# Mutating a helical minibinder against a DUF7768 domain-containing protein

The site on this DUF7768 domain-containing protein mixes hydrophobic side chains with charged ones, mostly arginines. A binder had to cover nonpolar surface without leaving a charge, its own or the target's, cut off from both water and a partner.

Target sequence: MGINKYNSEGYYDPTTYEALSNIEKEEKAARRVYRPLVYICSPYAGDVERNVNMARLYSRFAVRNTCIPLAPHLLFPQFMDDGIPAERELVLFMGMVLLTKCEQVWVFGSVISSGMRAEIEKAEKKNIPVRYFTEELEETPCVN

Starting binder, a two-helix design of 68 residues: QAALEDDAEFYAQLAQAMEEILEILLESLPGVDEKMARGAKKFLKEYMKFLAEIVAEDAEEKKKKKKK

In silico complex, binder last:
């Protein structure tokens, strides 16, 4: 589909000088700040404006820690209305699909909503590492 | 110059990740119509701008800290 796939040698099946030079250039360009996808698990309901602003802050934190954040609260409200029940169900389903494609789930805050708990449980079932942070962006070793 | 190249690599990785995410969403949701697909594409473009601005702000903060 649109996912890049390497052959058995990584890029090309080369034996020529030009092919070797191209491989070296690609490795240098691909060096390699690898940035894993991380799912931002944070509150939404209640003070929505504040919670969206906090999701922006959590996303900034992830970028500064060399990750690519997926924050559903910044993504879905642009083209789906969470207040319409059918669209809310679709948003929740799409969020779970995206979560399973992330390498980690980052949970923020001390209050874990039922929606957040469902996301954490999904990550655990899929063996996706879950990391916890306070609203002050300090990683904590424990939940509950 | 090296910092500019690092930013360009970040933007390329971000763009590729967002395109892959969009493809996954469109493939996973048989109920997604053209209107929803266009909205998702537009939003991913805006989301990439948001992340790029954060990277640019971080680079400016690092320059200011060096100056201190």
């Amino acid at each position: 589909m649109g996912i890049n796939k390497y052959n058995s040698e990584g890029y090309y099946d080369p034996t020529t000088y030009e092919a070797l030079s191209n491989i070296e250039k690609e490795e240098k360009a691909a060096r390699r700040v690898y940035r894993p996808l991380v799912y931002i698990c944070s509150p939404y309901a209640g003070d929505v404006e504040r919670n969206v602003n906090m999701a922006r802050l959590y996303s900034r934190f992830a970028v500064r820690n060399t990750c690519i954040p997926l924050a559903p609260h910044l993504l879905f409200p642009q083209f789906m209305d969470d207040g319409i029940p059918a669209e809310r169900e679709l948003v929740l389903f799409m969020g779970m699909v995206l979560l399973t494609k992330c390498e980690q789930v980052w949970v923020f805050g001390s209050v874990i909503s039922s929606g957040m708990r469902a996301e954490i449980e999904k990550a655990e079932k899929k063996n996706i590492p879950v990391r916890y942070f306070t609203e002050e962006l300090e990683e904590t070793p424990c939940v509950n | 110059q090296a910092a500019l190249e690092d930013d360009a690599e970040f933007y390329a990785q971000l763009a590729q990740a967002m395109e892959e995410i969009l493809e996954i969403l469109l493939e996973s949701l048989p109920g997604v119509d053209e209107k929803m697909a266009r909205g998702a594409k537009k939003f991913l473009k805006e989301y990439m701008k948001f992340l790029a601005e954060i990277v640019a702000e971080d680079a400016e903060e690092k320059k200011k800290k060096k100056k201190k």

All structures and outcomes were computed, and none was checked by experiment. Each round mutated the best binder so far, called the reference, and was compared with it.

## Round 1: E9D, V55I, D58H

E9D shortened an acid in the binder's helix 1, while V55I and D58H altered helix 2. The starting design had no reliably modelled position on the target, so its contacts were unknown. The variant was expected to bind about equally well and was set aside. Its position was just as uncertain.

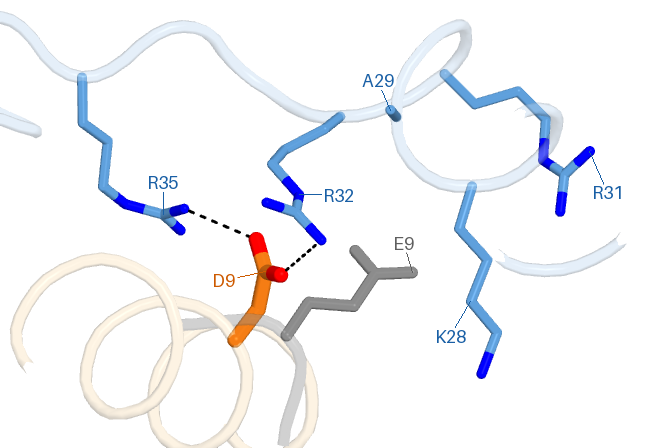
E9D near target R31, R32 and R35, with the old side chain gray, the new one orange and target residues blue. Each close-up shows one of several predicted models, with close polar atoms joined by dashes; the discussion ignores those that don't recur across predictions.

## Round 2: Q13M, E23L, Y47V

Q13M and E23L made helix 1 more hydrophobic, and Y47V removed an aromatic ring from helix 2, all at positions without known partners. This variant was expected to be a weaker binder and was dropped. No dependable model of the complex emerged to explain why.

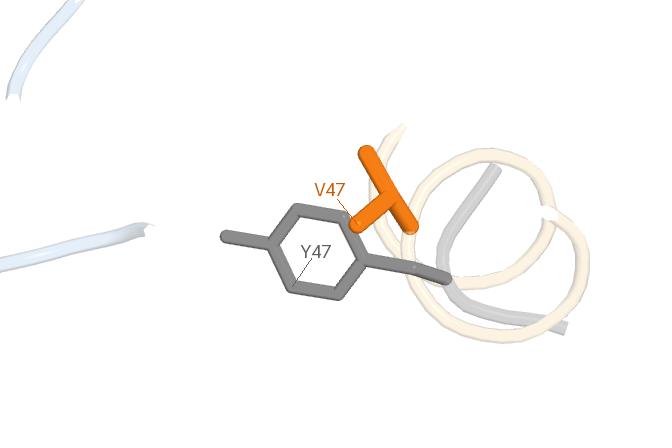
Y47V, with the old binder laid onto the new pose and no target residue close enough to draw.

## Round 3: F10Y, E20M, E27M, F50L

F10Y added a hydroxyl, and E20M and E27M removed acids, all in helix 1. F50L replaced a ring in helix 2. The original contacts were again unknown. A weaker binder was expected, so the start remained the reference. The variant could not be placed reliably either, leaving the cause open.

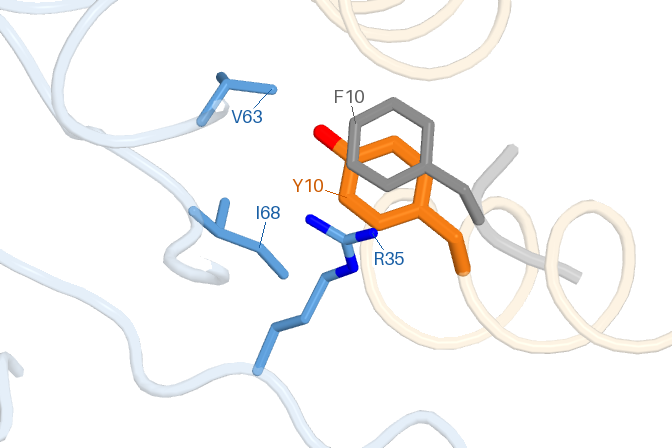
F10Y beside target R35, V63 and I68.

## Round 4: I24T, S28A, G39R

I24T and S28A changed small patches of helix 1, and G39R put a long cation in helix 2. None of the old residues had assignable contacts. The result was expected to be a stronger binder and became the reference.

The complex was now well defined. T24 lay against target V97 and K101, A28 met target F93, and R39 hydrogen-bonded to the backbone of target F79. Replacing glycine may also have steadied the helix, although no mutation was tested alone.

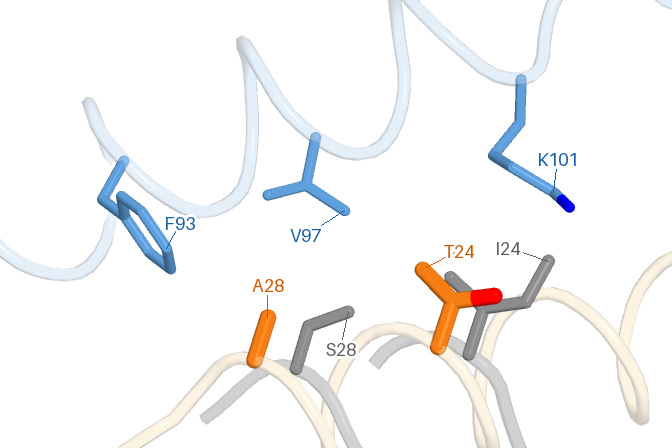
I24T and S28A beside target F93, V97 and K101.

## Round 5: F43Y, L44I, E57N

In helix 2, F43 had rested on target Q78 and F79, L44 had met target L75, and E57 had paired with target R60. With F43Y, L44I and E57N, expected binding was essentially unchanged, and the reference stayed.

Y43 contacted target L75 and F79 and hydrogen-bonded to the latter's backbone. I44 only grazed target L75, and N57 lost the salt bridge. Gains and losses may have cancelled.

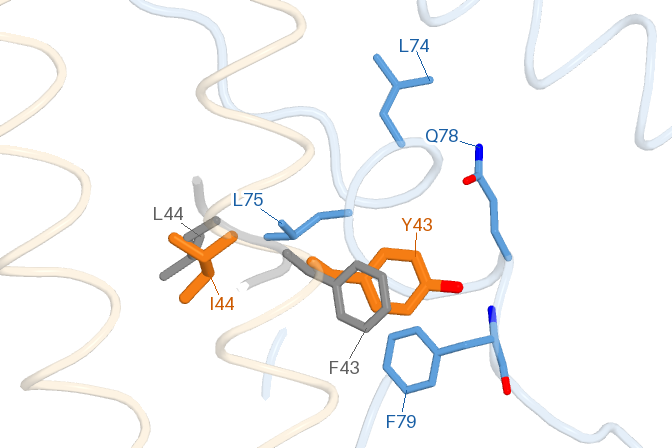
F43Y and L44I among target L74, L75, Q78 and F79.

## Round 6: L29Y, F43N, I54E

L29Y changed a loop residue that covered target L90 and F93. F43N removed the ring from target Q78 and F79, and I54E put an acid where isoleucine had met target R60 and V63. The variant was expected to be a comparable binder and was not kept.

Y29 and E54 retained their partners, and E54 added a salt bridge to target R60. N43 hydrogen-bonded to target Q78 and the L75 backbone. These polar bonds plausibly offset the lost hydrophobic surface.

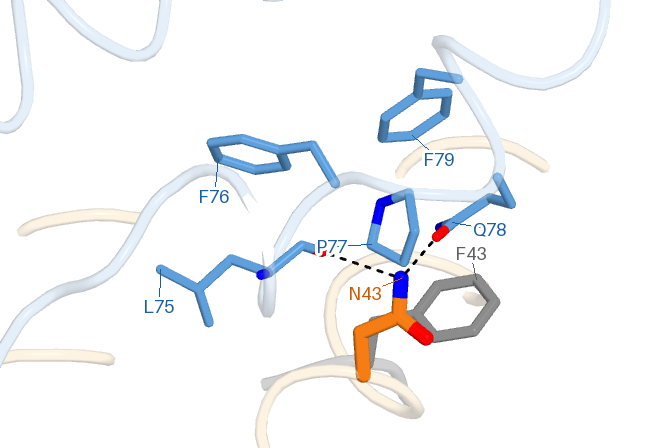
F43N near target L75, F76, Q78 and F79.

## Round 7: E9D, I21L, F43M, D58H

Before these mutations, binder E9 had touched target R32, and I21 had touched target L70 and L98. F43 had lain on target Q78 and F79, while D58 had paired with target R64. Together, E9D, I21L, F43M and D58H were expected to give a much stronger binder, and all were carried forward.

D9 formed a salt bridge with target R32, and H58 leaned on target R64 without one. L21 additionally reached target L37 and K101, while M43 settled against target L75, F76 and F79. Flexible methionine may have fitted this hydrophobic cluster better than a rigid ring. E9D and D58H had brought no gain alongside V55I in round 1, but that reference lacked a defined interface.

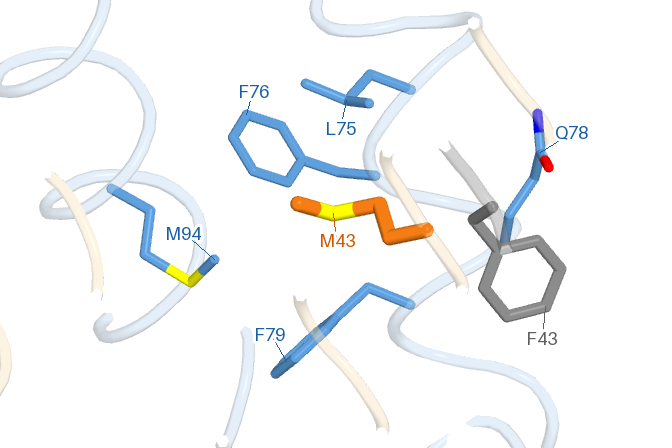
F43M among target L75, F76, Q78, F79 and M94.

## Round 8: F10M

F10M exchanged a helix 1 ring, which had contacted target R35 and I68, for a flexible chain. On its own it was expected to make a stronger binder, and it entered the reference. M10 kept target R35 but lost I68, so the contacts did not explain the gain.

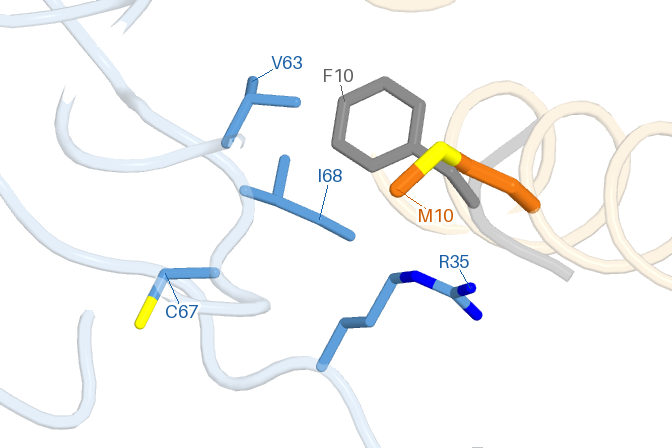
F10M beside target R35, V63, C67 and I68.

## Round 9: M10A, L25I, R39K, L51Y

M10A and L25I altered helix 1 residues that touched target R35 and target M94 and L98, respectively. In helix 2, R39K replaced an arginine that held target F79 and paired with target E87, and L51Y enlarged a residue on target P69. A much weaker binder was expected, and the set was discarded.

A10 still met target R35, and Y51 added target I68. However, I25 lost target L98, K39 kept only the salt bridge, and binder L21 left target L37 and L70. Poorer hydrophobic coverage and the missing backbone bond to target F79 were plausible causes.

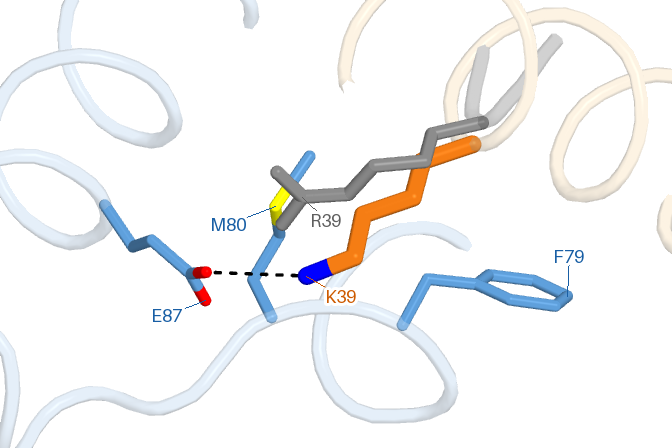
R39K near target F79, M80 and E87.

## Round 10: E5Q, L25Y, R39W, A40F

E5Q neutralized an acid paired with target K28. L25Y, R39W and A40F introduced rings where L25 had met target M94 and L98, R39 had engaged target F79 and E87, and A40 had brushed target F79. This combination was expected to be a far weaker binder and was rejected.

Q5 and F40 had no stable partners. Y25 reached target V97 and hydrogen-bonded to the M94 backbone, but lost L98. W39 covered target F79 and M94 without arginine's polar bonds. The added bulk apparently did not repay these losses.

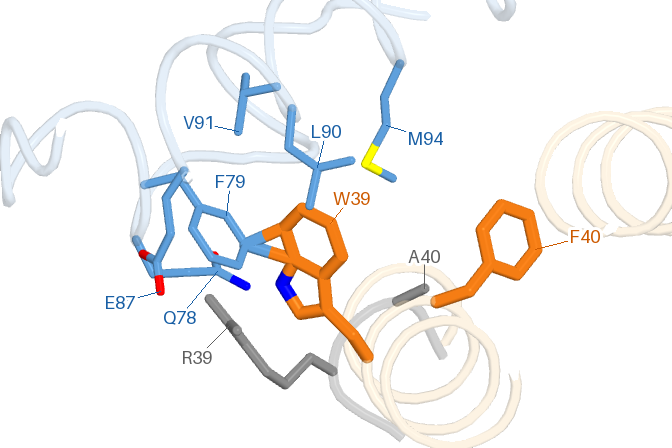
R39W and A40F near target F79, E87, L90 and M94.

## Round 11: Q16E, A40L, I54L

Q16E charged a helix 1 position with no stable partner. In helix 2, A40L enlarged the residue skimming target F79, and I54L reshaped the one on target S59, R60 and V63. The variant was expected to be a stronger binder and replaced the reference.

E16 paired with target R32, L40 spanned target F79 and M94, and L54 kept the same neighbors. Binder E61 also gained target R64, although several hydrophobic contacts elsewhere disappeared. Better charge pairing and a filled gap may both have contributed.

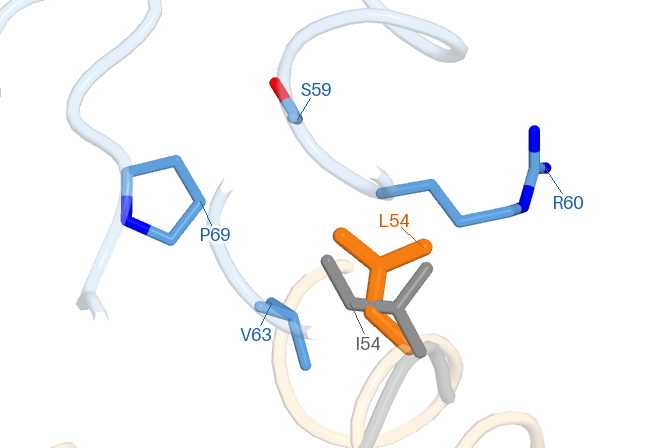
I54L against target S59, R60, V63 and P69.

## Round 12: L29D

L29D placed an acid in the binder's loop, where leucine had covered target F93 and M94. This single mutation was expected to yield a much weaker binder and was not retained.

D29 only grazed target L90, and the salt bridge from binder R39 to target E87 disappeared. A carboxylate is costly to remove from water and probably could not cover this nonpolar patch. Tyrosine, with its large hydrophobic ring, had been tolerated here within the round 6 combination.

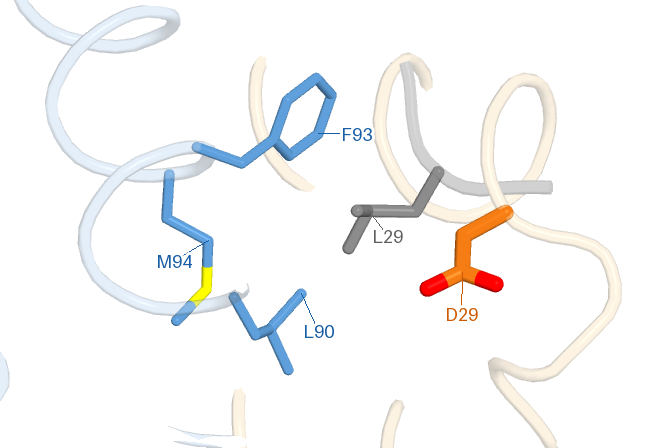
L29D beside target L90, F93 and M94.

## Round 13: D6E

D6E lengthened a helix 1 acid that had made only marginal contact with target R35. Expected binding stayed level, as did the reference. E6 did form a salt bridge with target R35, but an exposed ion pair competes with water and may have added little. Binder L21 also lost target L70.

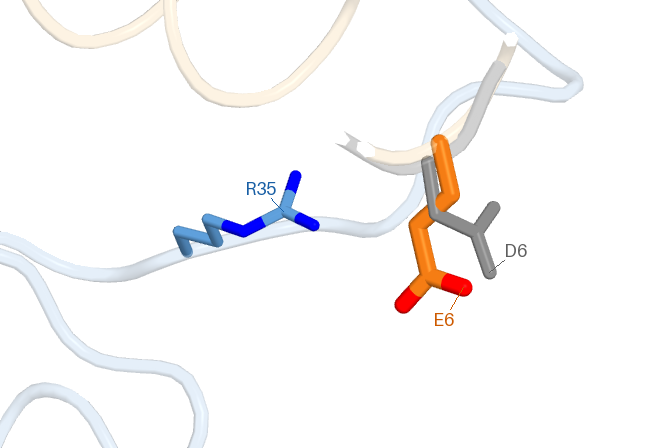
D6E beside target R35.

## Round 14: A17G, L25I, M43A, Y47I

In helix 1, A17 had brushed target I68, and L25 had met target M94 and L98. In helix 2, M43 had contacted target L75, F76 and F79. Y47 had lain on target L70, L74 and L75 while hydrogen-bonding to the target's P69 and A71 backbone. With A17G, L25I, M43A and Y47I, the design was expected to be a far weaker binder and was dropped.

The complex could no longer be modelled reliably. Shrinking two central side chains and losing tyrosine's hydroxyl probably undermined the interface, and glycine may have loosened helix 1.

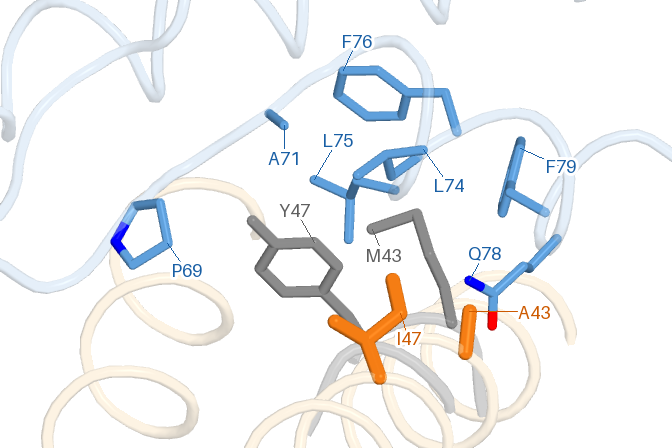
Y47I and M43A, laid onto the earlier design's pose, near target P69, A71, L75 and F79.

## Round 15: L40K, F50N, E61Q

L40K, F50N and E61Q all changed helix 2. L40 had covered target F79 and M94, F50 had rested on target R56, S59 and L74, and E61 had paired with target R64. A much weaker binder was expected, so the reference stood.

The variant's position was too uncertain to assign contacts. Putting a charge and an amide in place of hydrophobic side chains was a likely cause, possibly compounded by removing the acid.

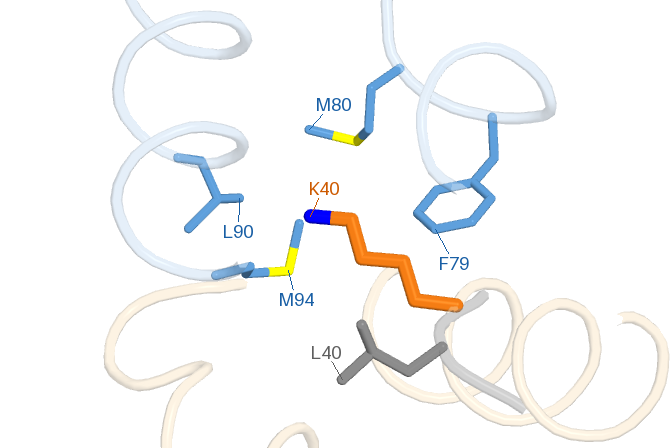
L40K near target F79, M80, L90 and M94.

## Round 16: E20D

E20D shortened a helix 1 acid that had just reached target K101. The variant was expected to be neither a stronger nor a weaker binder and was left behind. D20 had no lasting target contact, suggesting that the original one had mattered little.

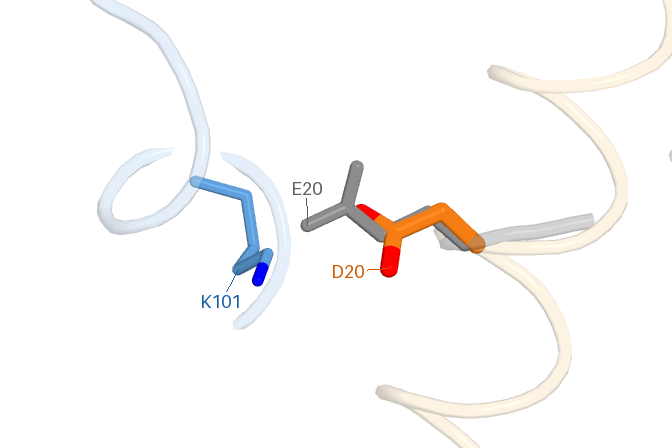
E20D near target K101.

## Round 17: D6Y, Q13E, M36F, L54I

D6Y and Q13E changed helix 1, where D6 had grazed target R35 and Q13 had hydrogen-bonded to the target's V33 and R35 backbone. M36F and L54I changed helix 2 residues touching target F79 and target S59, R60 and V63, respectively. The outcome was expected to be a weaker binder, and the reference was kept.

Y6 found no partner, F36 shifted to target L90 and M94, and I54 retained its contacts. E13 traded the backbone bonds for a salt bridge to target R35. That may have been a poor exchange, since glutamate lacks glutamine's hydrogen-bond donor, but it was not tested alone.

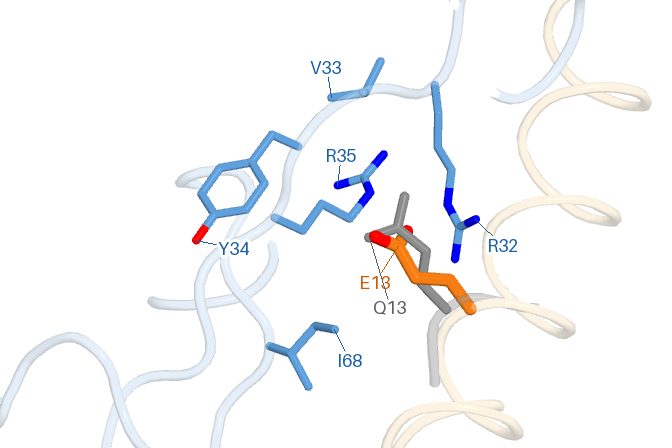
Q13E beside target R32, V33, Y34 and R35.

## The resulting design

The best design came from round 11 and carried E9D, F10M, Q16E, I21L, I24T, S28A, G39R, A40L, F43M, I54L and D58H. It had a confidently modelled interface and was expected to be a much stronger binder than the start.

Final sequence: QAALEDDADMYAQLAEAMEELLETLLEALPGVDEKMARRLKKMLKEYMKFLAELVAEHAEEKKKKKKK

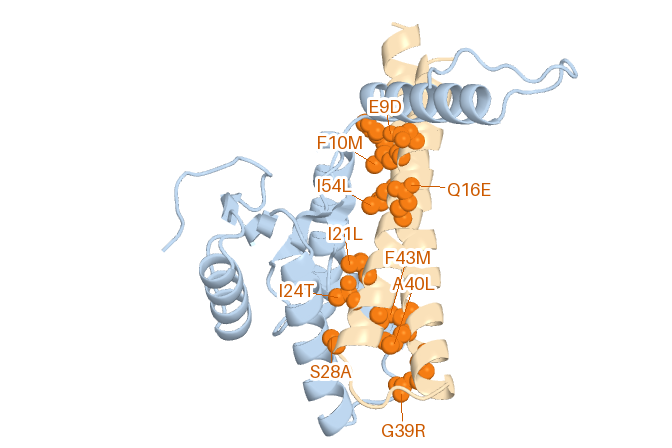
The final complex, with the target pale blue, the binder pale orange and side chains that differ from the start as orange spheres.

## What the predictions favored

The predictions favored a hydrophobic center. Binder L21, L25 and L29 covered target L70, F93, M94 and L98, while L40 and M43 met the cluster around target F79. Binder F50 and L54 extended the interface toward target L74 and V63. Single mutations gave the clearest evidence, favoring methionine over phenylalanine at binder position 10 and leucine over aspartate at 29. Most other preferences were inferred from combinations.

The preferred polar residues reached the target's backbone: Q13 at target V33 and R35, R39 at target F79, and Y47 at target P69 and A71. Around the rim, binder acids D9, E16, E57 and E61 paired with target R32, R35, R60 and R64, although a further salt bridge from position 6 brought no predicted gain.

The predictions argued against charges at binder positions 29 and 40, against stripping large side chains from 43, 47 and 50 in the combinations tried, and against giving up L25 or the backbone hydrogen bonds of Q13, R39 and Y47.